Interviewer: Our target is the Tox-REase-5 domain-containing protein from Myxococcaceae, and the binder is a nanobody. The target's sequence: MLEAKGQGYARFFEGLDPKEWFRHSGAKGLVDQARRQSEKVRGLGFSIRWHVAEQQAADAIEKLLMRNRIKGIEVVCTPAL
The starting nanobody, which is the first parent: QVKLEESGGGSVQAGGSLRLSCAASGHTYSDYTMGWFRQVPGKEREGVARIYTELSVIWYADSVRDRFTISQDNAKNTVYLQMNSLKLEDTAIYYCTLSSGFNLGDPDENGVWGQGTQVTVSS

Co-folded model of the target and the binder:
């Protein structure tokens, strides 16, 4: 059910912003990983692709990366099989 | 104690398909990342696919993108790797891995590794 997939999103975000508890844990890990991957492809002319099953989660993750000035990561919504 | 139960390996002709499974138990992580690394004897291991299960954020190595699909069944704490269009170079030992939190890259020293599953692709 689409509602069940939305559960994951709502536990971690309010709208497009990470909830306070997630910001200091999982979201930090996500940004740190994104920064490391972004640095590996800097100036090489390609990007790393992250697949996210839910559009709302994809949008929130894209905003999080943009706010942290991360480039080189393409976030693509790919519905789960 | 964290336990990974792996299954699904074997031998197949090039162009064929296999599906790996890995079930995690014994952990109490609020969020975690699972997936596979593979290793050809004598070479460094390489990441294949990883999934951060709470948000289904997935990474694939370029060499397997569009051929392999990682998916999950959260009710069973299990992830699956569907491997299609297999090539000779996919022959390796495939290790299921588990990390707490978000980690689509190499597991750290606290990461959990399975015993490994042989995948052999023949012509």
Both are numbered sequentially along the chain shown. Where on the target are we looking?

Designer: At a surface of mixed character. Helices supply the aromatics Y9, F12, W21 and F22, then a stretch with G29, L30, Q33, R36, Q37 and K40. Beside them runs a strand, I48 to V52, and the loop residues A53, T78, P79 and A80 complete it. The starting nanobody has no confidently predicted placement there. The structures are computed, and each effect on binding we discuss is likewise a computed interface score, not a laboratory measurement.

Interviewer: First variant: V57T, in CDR2. With no reliable pose for the parent, we can't say what V57 touches. Does V57T strengthen or weaken the complex with the target?

Designer: It weakens it, by prediction, so the parent stays. T57 has no dependable pose either, so no contacts explain the drop.

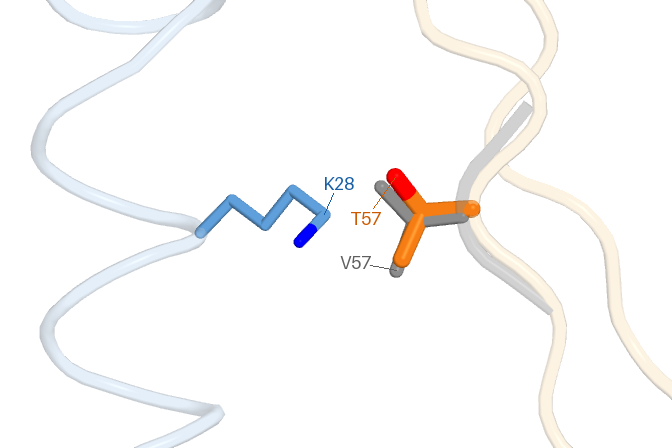
Close-up of V57T, with the old side chain in gray, the new one in orange and target residue K28 in blue. Throughout, dashed lines are the polar contacts of just the one model drawn; only those that persist from model to model count as bonds in the text.

Interviewer: Next, E54V/I58R, two CDR2 mutations in one variant. The contacts of E54 and I58 are equally unknown. Might this variant be expected to bind the target more poorly?

Designer: No; it should bind far better, and it becomes the parent. The model now has a confident pose. V54 packs against the target's F12, a greasy side chain meeting an aromatic one. R58 pairs backbone to backbone with H51, rests against it, and uses its side chain to hydrogen-bond the backbone of T78. The mutations arrived together, so the gain can't be divided between them.

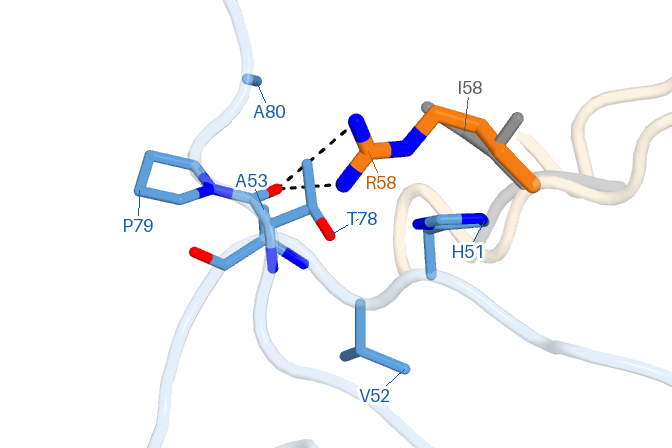
Close-up of I58R, with target residues H51, T78 and their neighbors V52, A53, P79 and A80.

Interviewer: Then V57Y/W59E. In the new parent, V57 packs on the target's W50 and V52, while W59 only grazes Q37, I48 and R49. Claim: this variant and the parent bind the target about equally. True or false?

Designer: False; the variant is predicted to bind far worse, and the confident pose disappears. The parent is kept. Tyrosine is much bulkier than the valine that sat against W50 and V52, which may be part of the trouble, but W59E changed too and could share the blame.

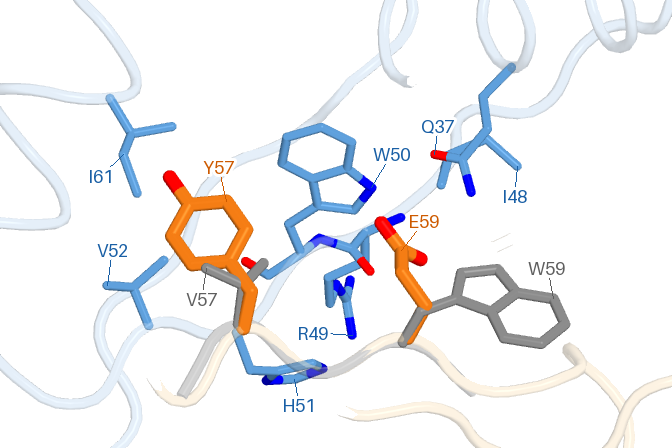
Close-up of V57Y/W59E, with target residues including Q37, R49, W50 and V52.

Interviewer: Now V54T alone. V54 is the residue packed on F12. Quick question: does V54T make the binder bind the target better?

Designer: No, predicted binding stays about the same, and the parent is unchanged. T54 still packs on F12. Threonine is close to valine in size and keeps a methyl group, which probably lets it fill the same role.

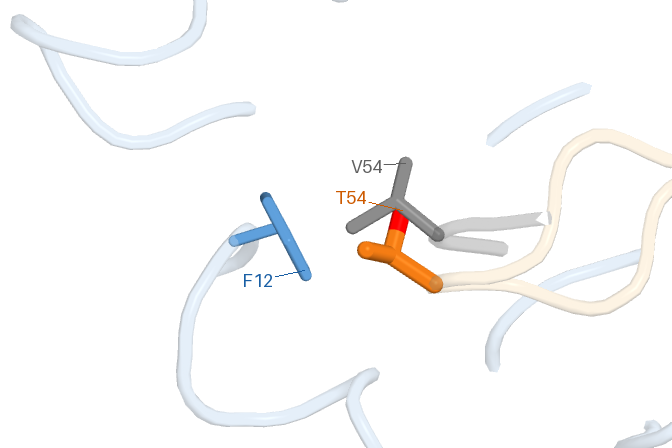
Close-up of V54T beside target residue F12.

Interviewer: Back to position 57 with V57Q, again replacing the valine that lies on W50 and V52. Is the V57Q variant worth pursuing for binding?

Designer: No, it is expected to bind far worse, and the confident pose goes with it. We keep the parent. This mutation stands alone, so the loss belongs to position 57. Glutamine is longer and more polar than valine, a likely mismatch for a spot between W50 and V52.

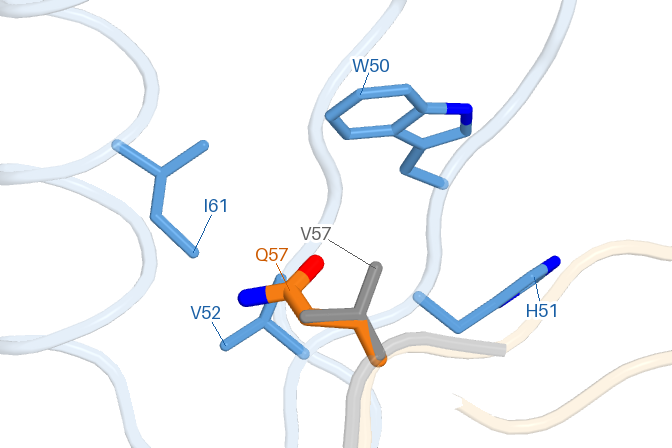
Close-up of V57Q, with target residues W50, H51, V52 and I61.

Interviewer: Next is S56W/R58H. S56 lightly touches H51, V52, A53 and A80. R58 has its backbone pairing and packing with H51, plus the side-chain hydrogen bond to the backbone of T78. Would swapping the parent for this variant improve our hit against the target?

Designer: No, the prediction is a setback, so the parent stays. W56 does gain contact, packing on A53 and A80 and pairing backbone to backbone with A53. H58 keeps its contacts with H51 but loses the hydrogen bond to T78. Perhaps the added packing doesn't repay that loss, though the pair can't be separated.

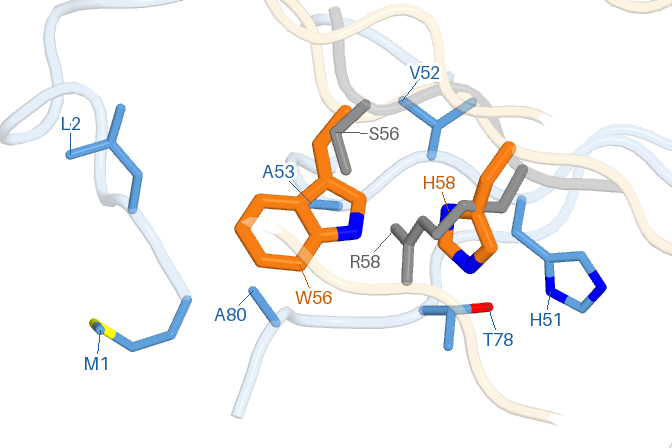
Close-up of S56W/R58H, with target residues including H51, A53, T78 and A80.

Interviewer: Over to CDR3 and G105E. G105 has only slight contact with the target's Q33 and Q37. Does G105E strengthen or weaken the complex with the target?

Designer: It strengthens it greatly, according to the prediction, and the variant becomes the parent. E105 forms a salt bridge with K40 and hydrogen-bonds Q37, while its backbone hydrogen-bonds Q33. A negative side chain facing a lysine is a plausible source of the gain, and here a single mutation accounts for it.

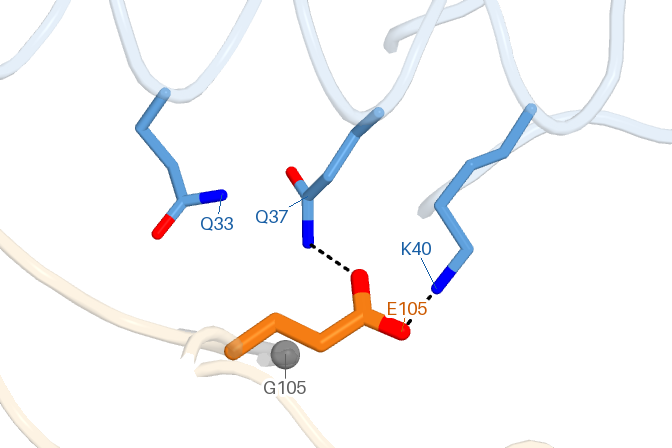
Close-up of G105E, with target residues Q33, Q37 and K40.

Interviewer: Next door, L104F. L104 packs on Q33 and W50, and its backbone hydrogen-bonds Q33. Might the L104F variant be expected to bind the target more poorly?

Designer: No; binding should be similar, and the parent is retained. F104 keeps all of those contacts, so either greasy side chain seems to suit W50. Nearby, E105 trades its hydrogen bond with Q37 for one with Q33, and D106 loses its hydrogen bond to Q33 and its packing on R36.

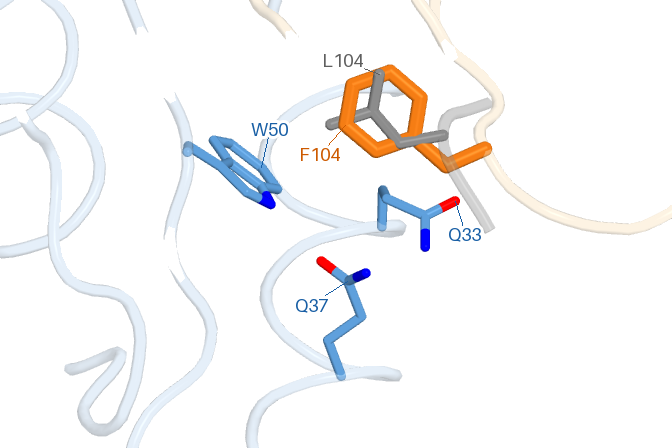
Close-up of L104F, with target residues Q33, Q37 and W50.

Interviewer: Then F102W/L104S. F102 packs on G29, L30, Q33 and W50, and L104 has the contacts we just described. Claim: this variant and the parent bind the target about equally. True or false?

Designer: False; the variant is predicted to bind far worse, without a confident pose. The parent stands. Serine is small and polar where L104 offered a greasy surface to W50, a likely cost. Whether tryptophan at 102 also hurts can't be told from this pair.

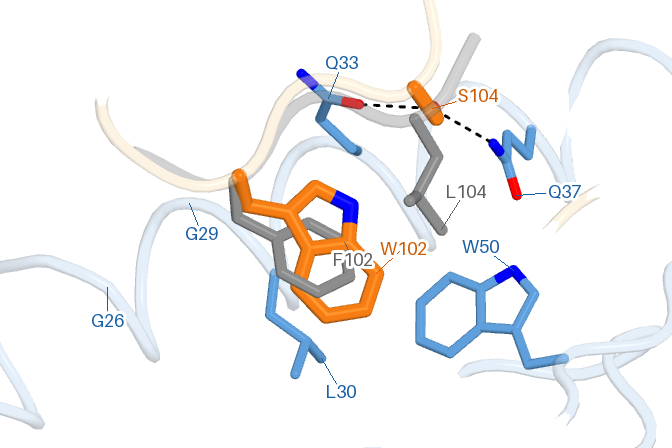
Close-up of F102W/L104S, with target residues including G29, L30, Q33 and W50.

Interviewer: The same two positions, differently: F102R/L104M, replacing the same packing residues. Quick question: does F102R/L104M make the binder bind the target better?

Designer: No, it is expected to bind far worse, again with no trustworthy pose, and the parent remains. Arginine puts a charge where an aromatic ring lay against L30 and W50, which probably suits the site badly. L104M changed alongside it, so that stays an inference.

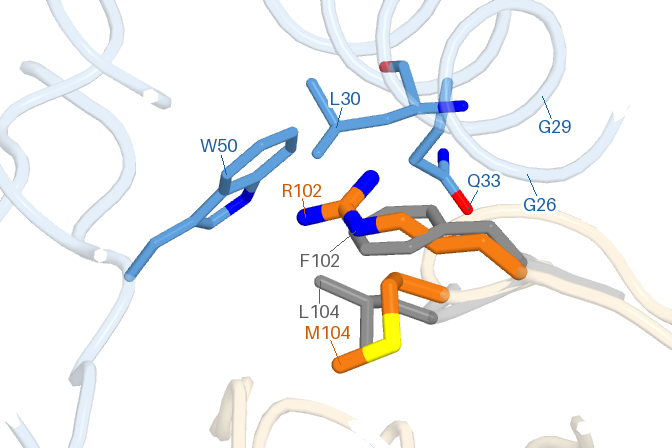
Close-up of F102R/L104M, with target residues including G29, L30, Q33 and W50.

Interviewer: In CDR2, V54T/L55T. V54 packs on F12, and L55 on F12 and F13. Is this variant worth pursuing for binding?

Designer: No, much worse binding is predicted, and the pose is no longer confident. The parent is kept. V54T by itself changed little in an earlier parent, so suspicion falls on L55T, which swaps a large greasy side chain for a smaller, more polar one beside two phenylalanines. The combination could also matter.

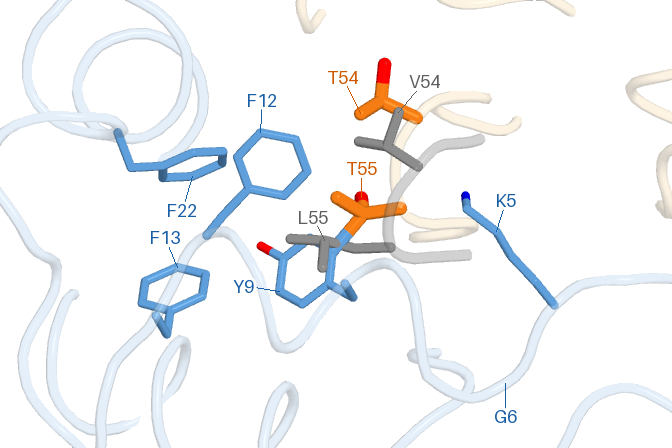
Close-up of V54T/L55T, with target residues including Y9, F12 and F13.

Interviewer: Now V54E/R58I. V54 sits on F12; R58 holds H51 and the backbone of T78. Would swapping the parent for this variant improve our hit against the target?

Designer: No, it's a large predicted setback, and the parent stays. E54 still packs on F12 and gains a salt bridge with R11. I58 keeps the backbone pairing with H51 but loses the packing there and the hydrogen bond to T78, which isoleucine's side chain cannot make. D106 also comes off R36. The new salt bridge apparently doesn't compensate.

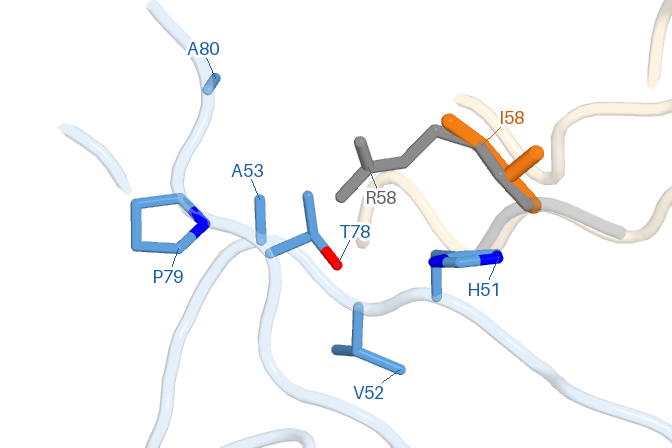
Close-up of R58I, with target residues including H51, T78 and P79.

Interviewer: Next, E105I. E105 has the salt bridge with K40, the hydrogen bond to Q37 and the backbone hydrogen bond to Q33. Does E105I strengthen or weaken the complex with the target?

Designer: It weakens it, by prediction, so the parent is unchanged. I105 retains the backbone hydrogen bond and packs on Q37, but an uncharged side chain can't form a salt bridge with K40, the likeliest reason for the drop. L104 also loses its packing on Q33, and D106 its packing on R36.

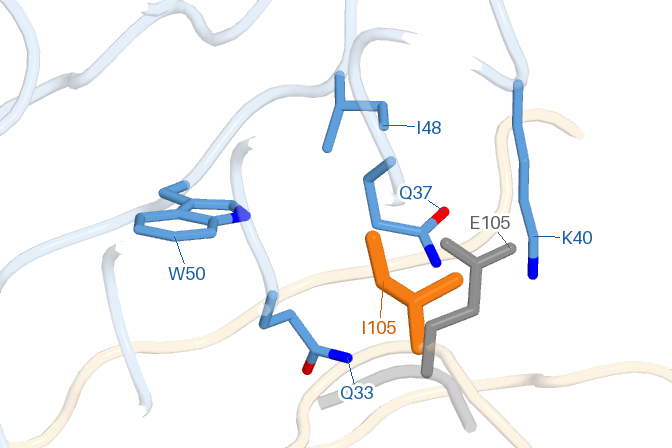
Close-up of E105I, with target residues including Q33, Q37 and K40.

Interviewer: N103S, then. N103 has only marginal contact with Q33. Might the N103S variant be expected to bind the target more poorly?

Designer: Yes, poorer binding is expected, and the parent holds. S103 grazes Q33 much as before. Next to it, D106 gains a salt bridge with K40 but gives up its hydrogen bond to Q33. Those contacts don't clearly explain the result.

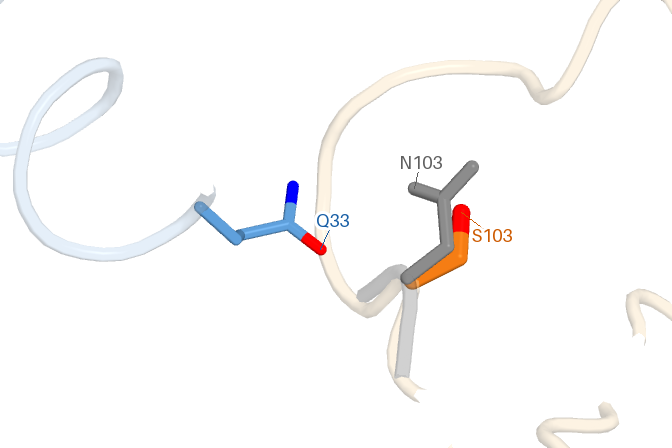
Close-up of N103S beside target residue Q33.

Interviewer: V54E/E105G combines the F12-packing position with the one that holds K40, Q37 and Q33. Claim: this variant and the parent bind the target about equally. True or false?

Designer: False; the variant is predicted to bind far worse, and we keep the parent. E54 still packs on F12, this time without a salt bridge. G105 barely reaches Q33, and having no side chain to offer K40 probably costs a lot. L104 loses its backbone hydrogen bond and packing on Q33, and D106 its hydrogen bond there. V54E may contribute too.

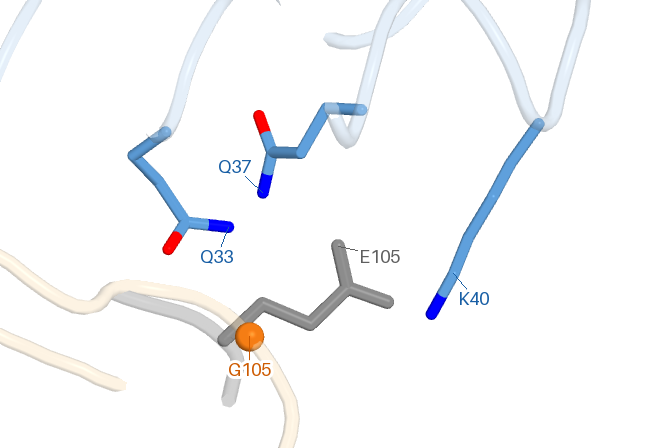
Close-up of E105G, with target residues Q33, Q37 and K40.

Interviewer: Next, L104A/D106E. L104 packs on Q33 and W50 and has its backbone hydrogen bond; D106 hydrogen-bonds Q33 and both packs on and forms a salt bridge with R36. Quick question: does this variant bind the target better?

Designer: No, far worse binding is predicted, and the parent stays. A104 keeps its contacts with Q33 and touches Q37, but no longer reaches W50, as its small size might suggest. E106 has no steady contact. E105 turns to R36 instead, losing its hydrogen bonds to Q33 and Q37. The two mutations' shares are unresolved.

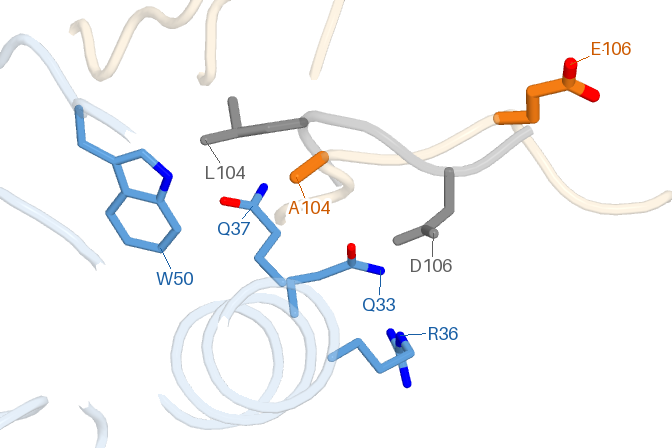
Close-up of L104A/D106E, with target residues Q33, R36, Q37 and W50.

Interviewer: S30D/S56D takes us to CDR1 and CDR2 together. S30 brushes R11, and S56 lightly touches H51, V52, A53 and A80. Is this variant worth pursuing for binding?

Designer: Yes, it is predicted to bind better, and it becomes the parent. D30 packs on W21. D56 packs on A53 and pairs with it backbone to backbone, and L55 gains contact with Y9. These added contacts fit the improvement, but they don't reveal which aspartate matters more.

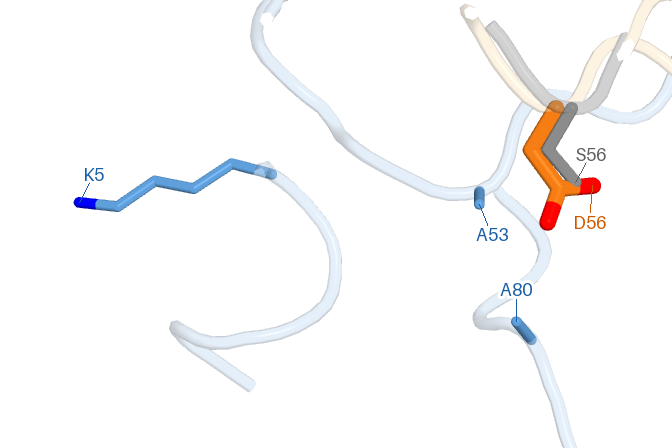
Close-up of S56D, with target residues K5, A53 and A80.

Interviewer: Now R58F/F102K. R58 has its contacts with H51 and T78; F102 packs on G29, L30, Q33 and W50. Would swapping the parent for this variant improve our hit against the target?

Designer: No, a large setback is predicted, with the confident pose gone. The parent remains. Phenylalanine can't supply R58's side-chain hydrogen bond, and lysine brings charge to a largely greasy contact. Either could be responsible.

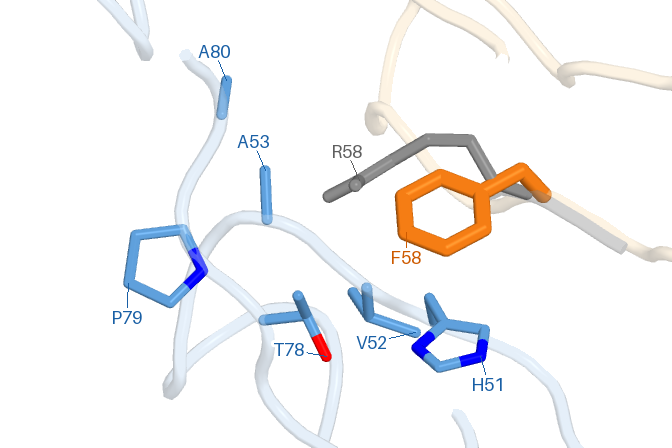
Close-up of R58F, with target residues including H51, T78 and P79.

Interviewer: And Y52F/F102L? Y52 packs on F22, and F102 has the same four partners as before. Does this variant strengthen or weaken the complex with the target?

Designer: It weakens it severely, by prediction, and the parent is kept. F52 has no steady contact. L102 still packs on L30 and Q33 but loses G29 and W50, perhaps because leucine lacks the broad aromatic ring. L55 shifts from Y9 to F12, E105 loses its backbone hydrogen bond to Q33, and D106 swaps its hydrogen bond to Q33 for a salt bridge with K40. The pair leaves the blame shared.

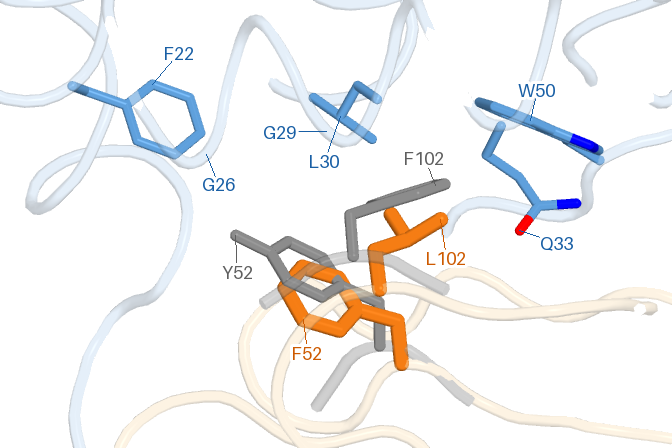
Close-up of Y52F/F102L, with target residues including F22, G29, L30 and W50.

Interviewer: Which design is the overall best, then?

Designer: The S30D/S56D variant, which also carries E54V, I58R and G105E. It is predicted to bind far better than the starting nanobody. Its sequence: QVKLEESGGGSVQAGGSLRLSCAASGHTYDDYTMGWFRQVPGKEREGVARIYTVLDVRWYADSVRDRFTISQDNAKNTVYLQMNSLKLEDTAIYYCTLSSGFNLEDPDENGVWGQGTQVTVSS

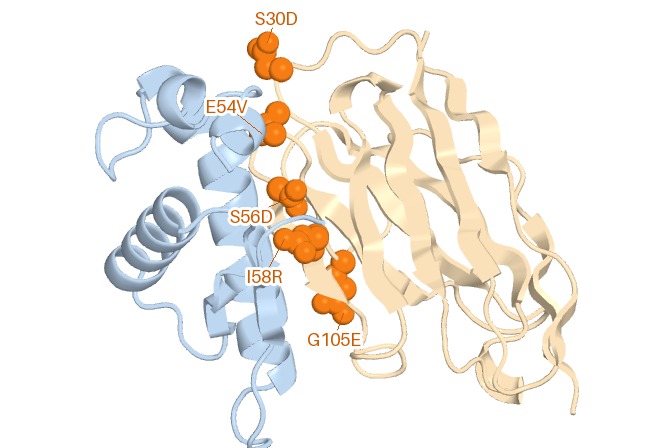
The whole final complex, with the target in pale blue, the binder in pale orange, and side chains that differ from the start as orange spheres.

Interviewer: So what does this target want from a binder?

Designer: The predictions favor a greasy CDR2 edge. Position 57 wants a compact, apolar valine against W50 and V52; threonine, glutamine and, in a pair, tyrosine all fare worse. Position 54 accepts valine or threonine on F12, while glutamate appears only in losing pairs. L55 looks valuable beside Y9 and F13, though its replacement was never tried alone.

Arginine is the best choice seen at 58, reaching the backbone of T78; histidine, isoleucine and phenylalanine all lose out, but always with a second mutation. In CDR3, keep F102 on L30 and W50, with the same caveat, and a large greasy residue at 104, where leucine and phenylalanine score alike. Position 105 wants a negative charge for K40: glutamate beats both glycine and isoleucine in single changes. D106 seems useful near R36, and aspartates at 30 and 56 help as a pair.

What to avoid, then, is polarity or bulk at 57, positive charge at 102, and loss of the acid at 105.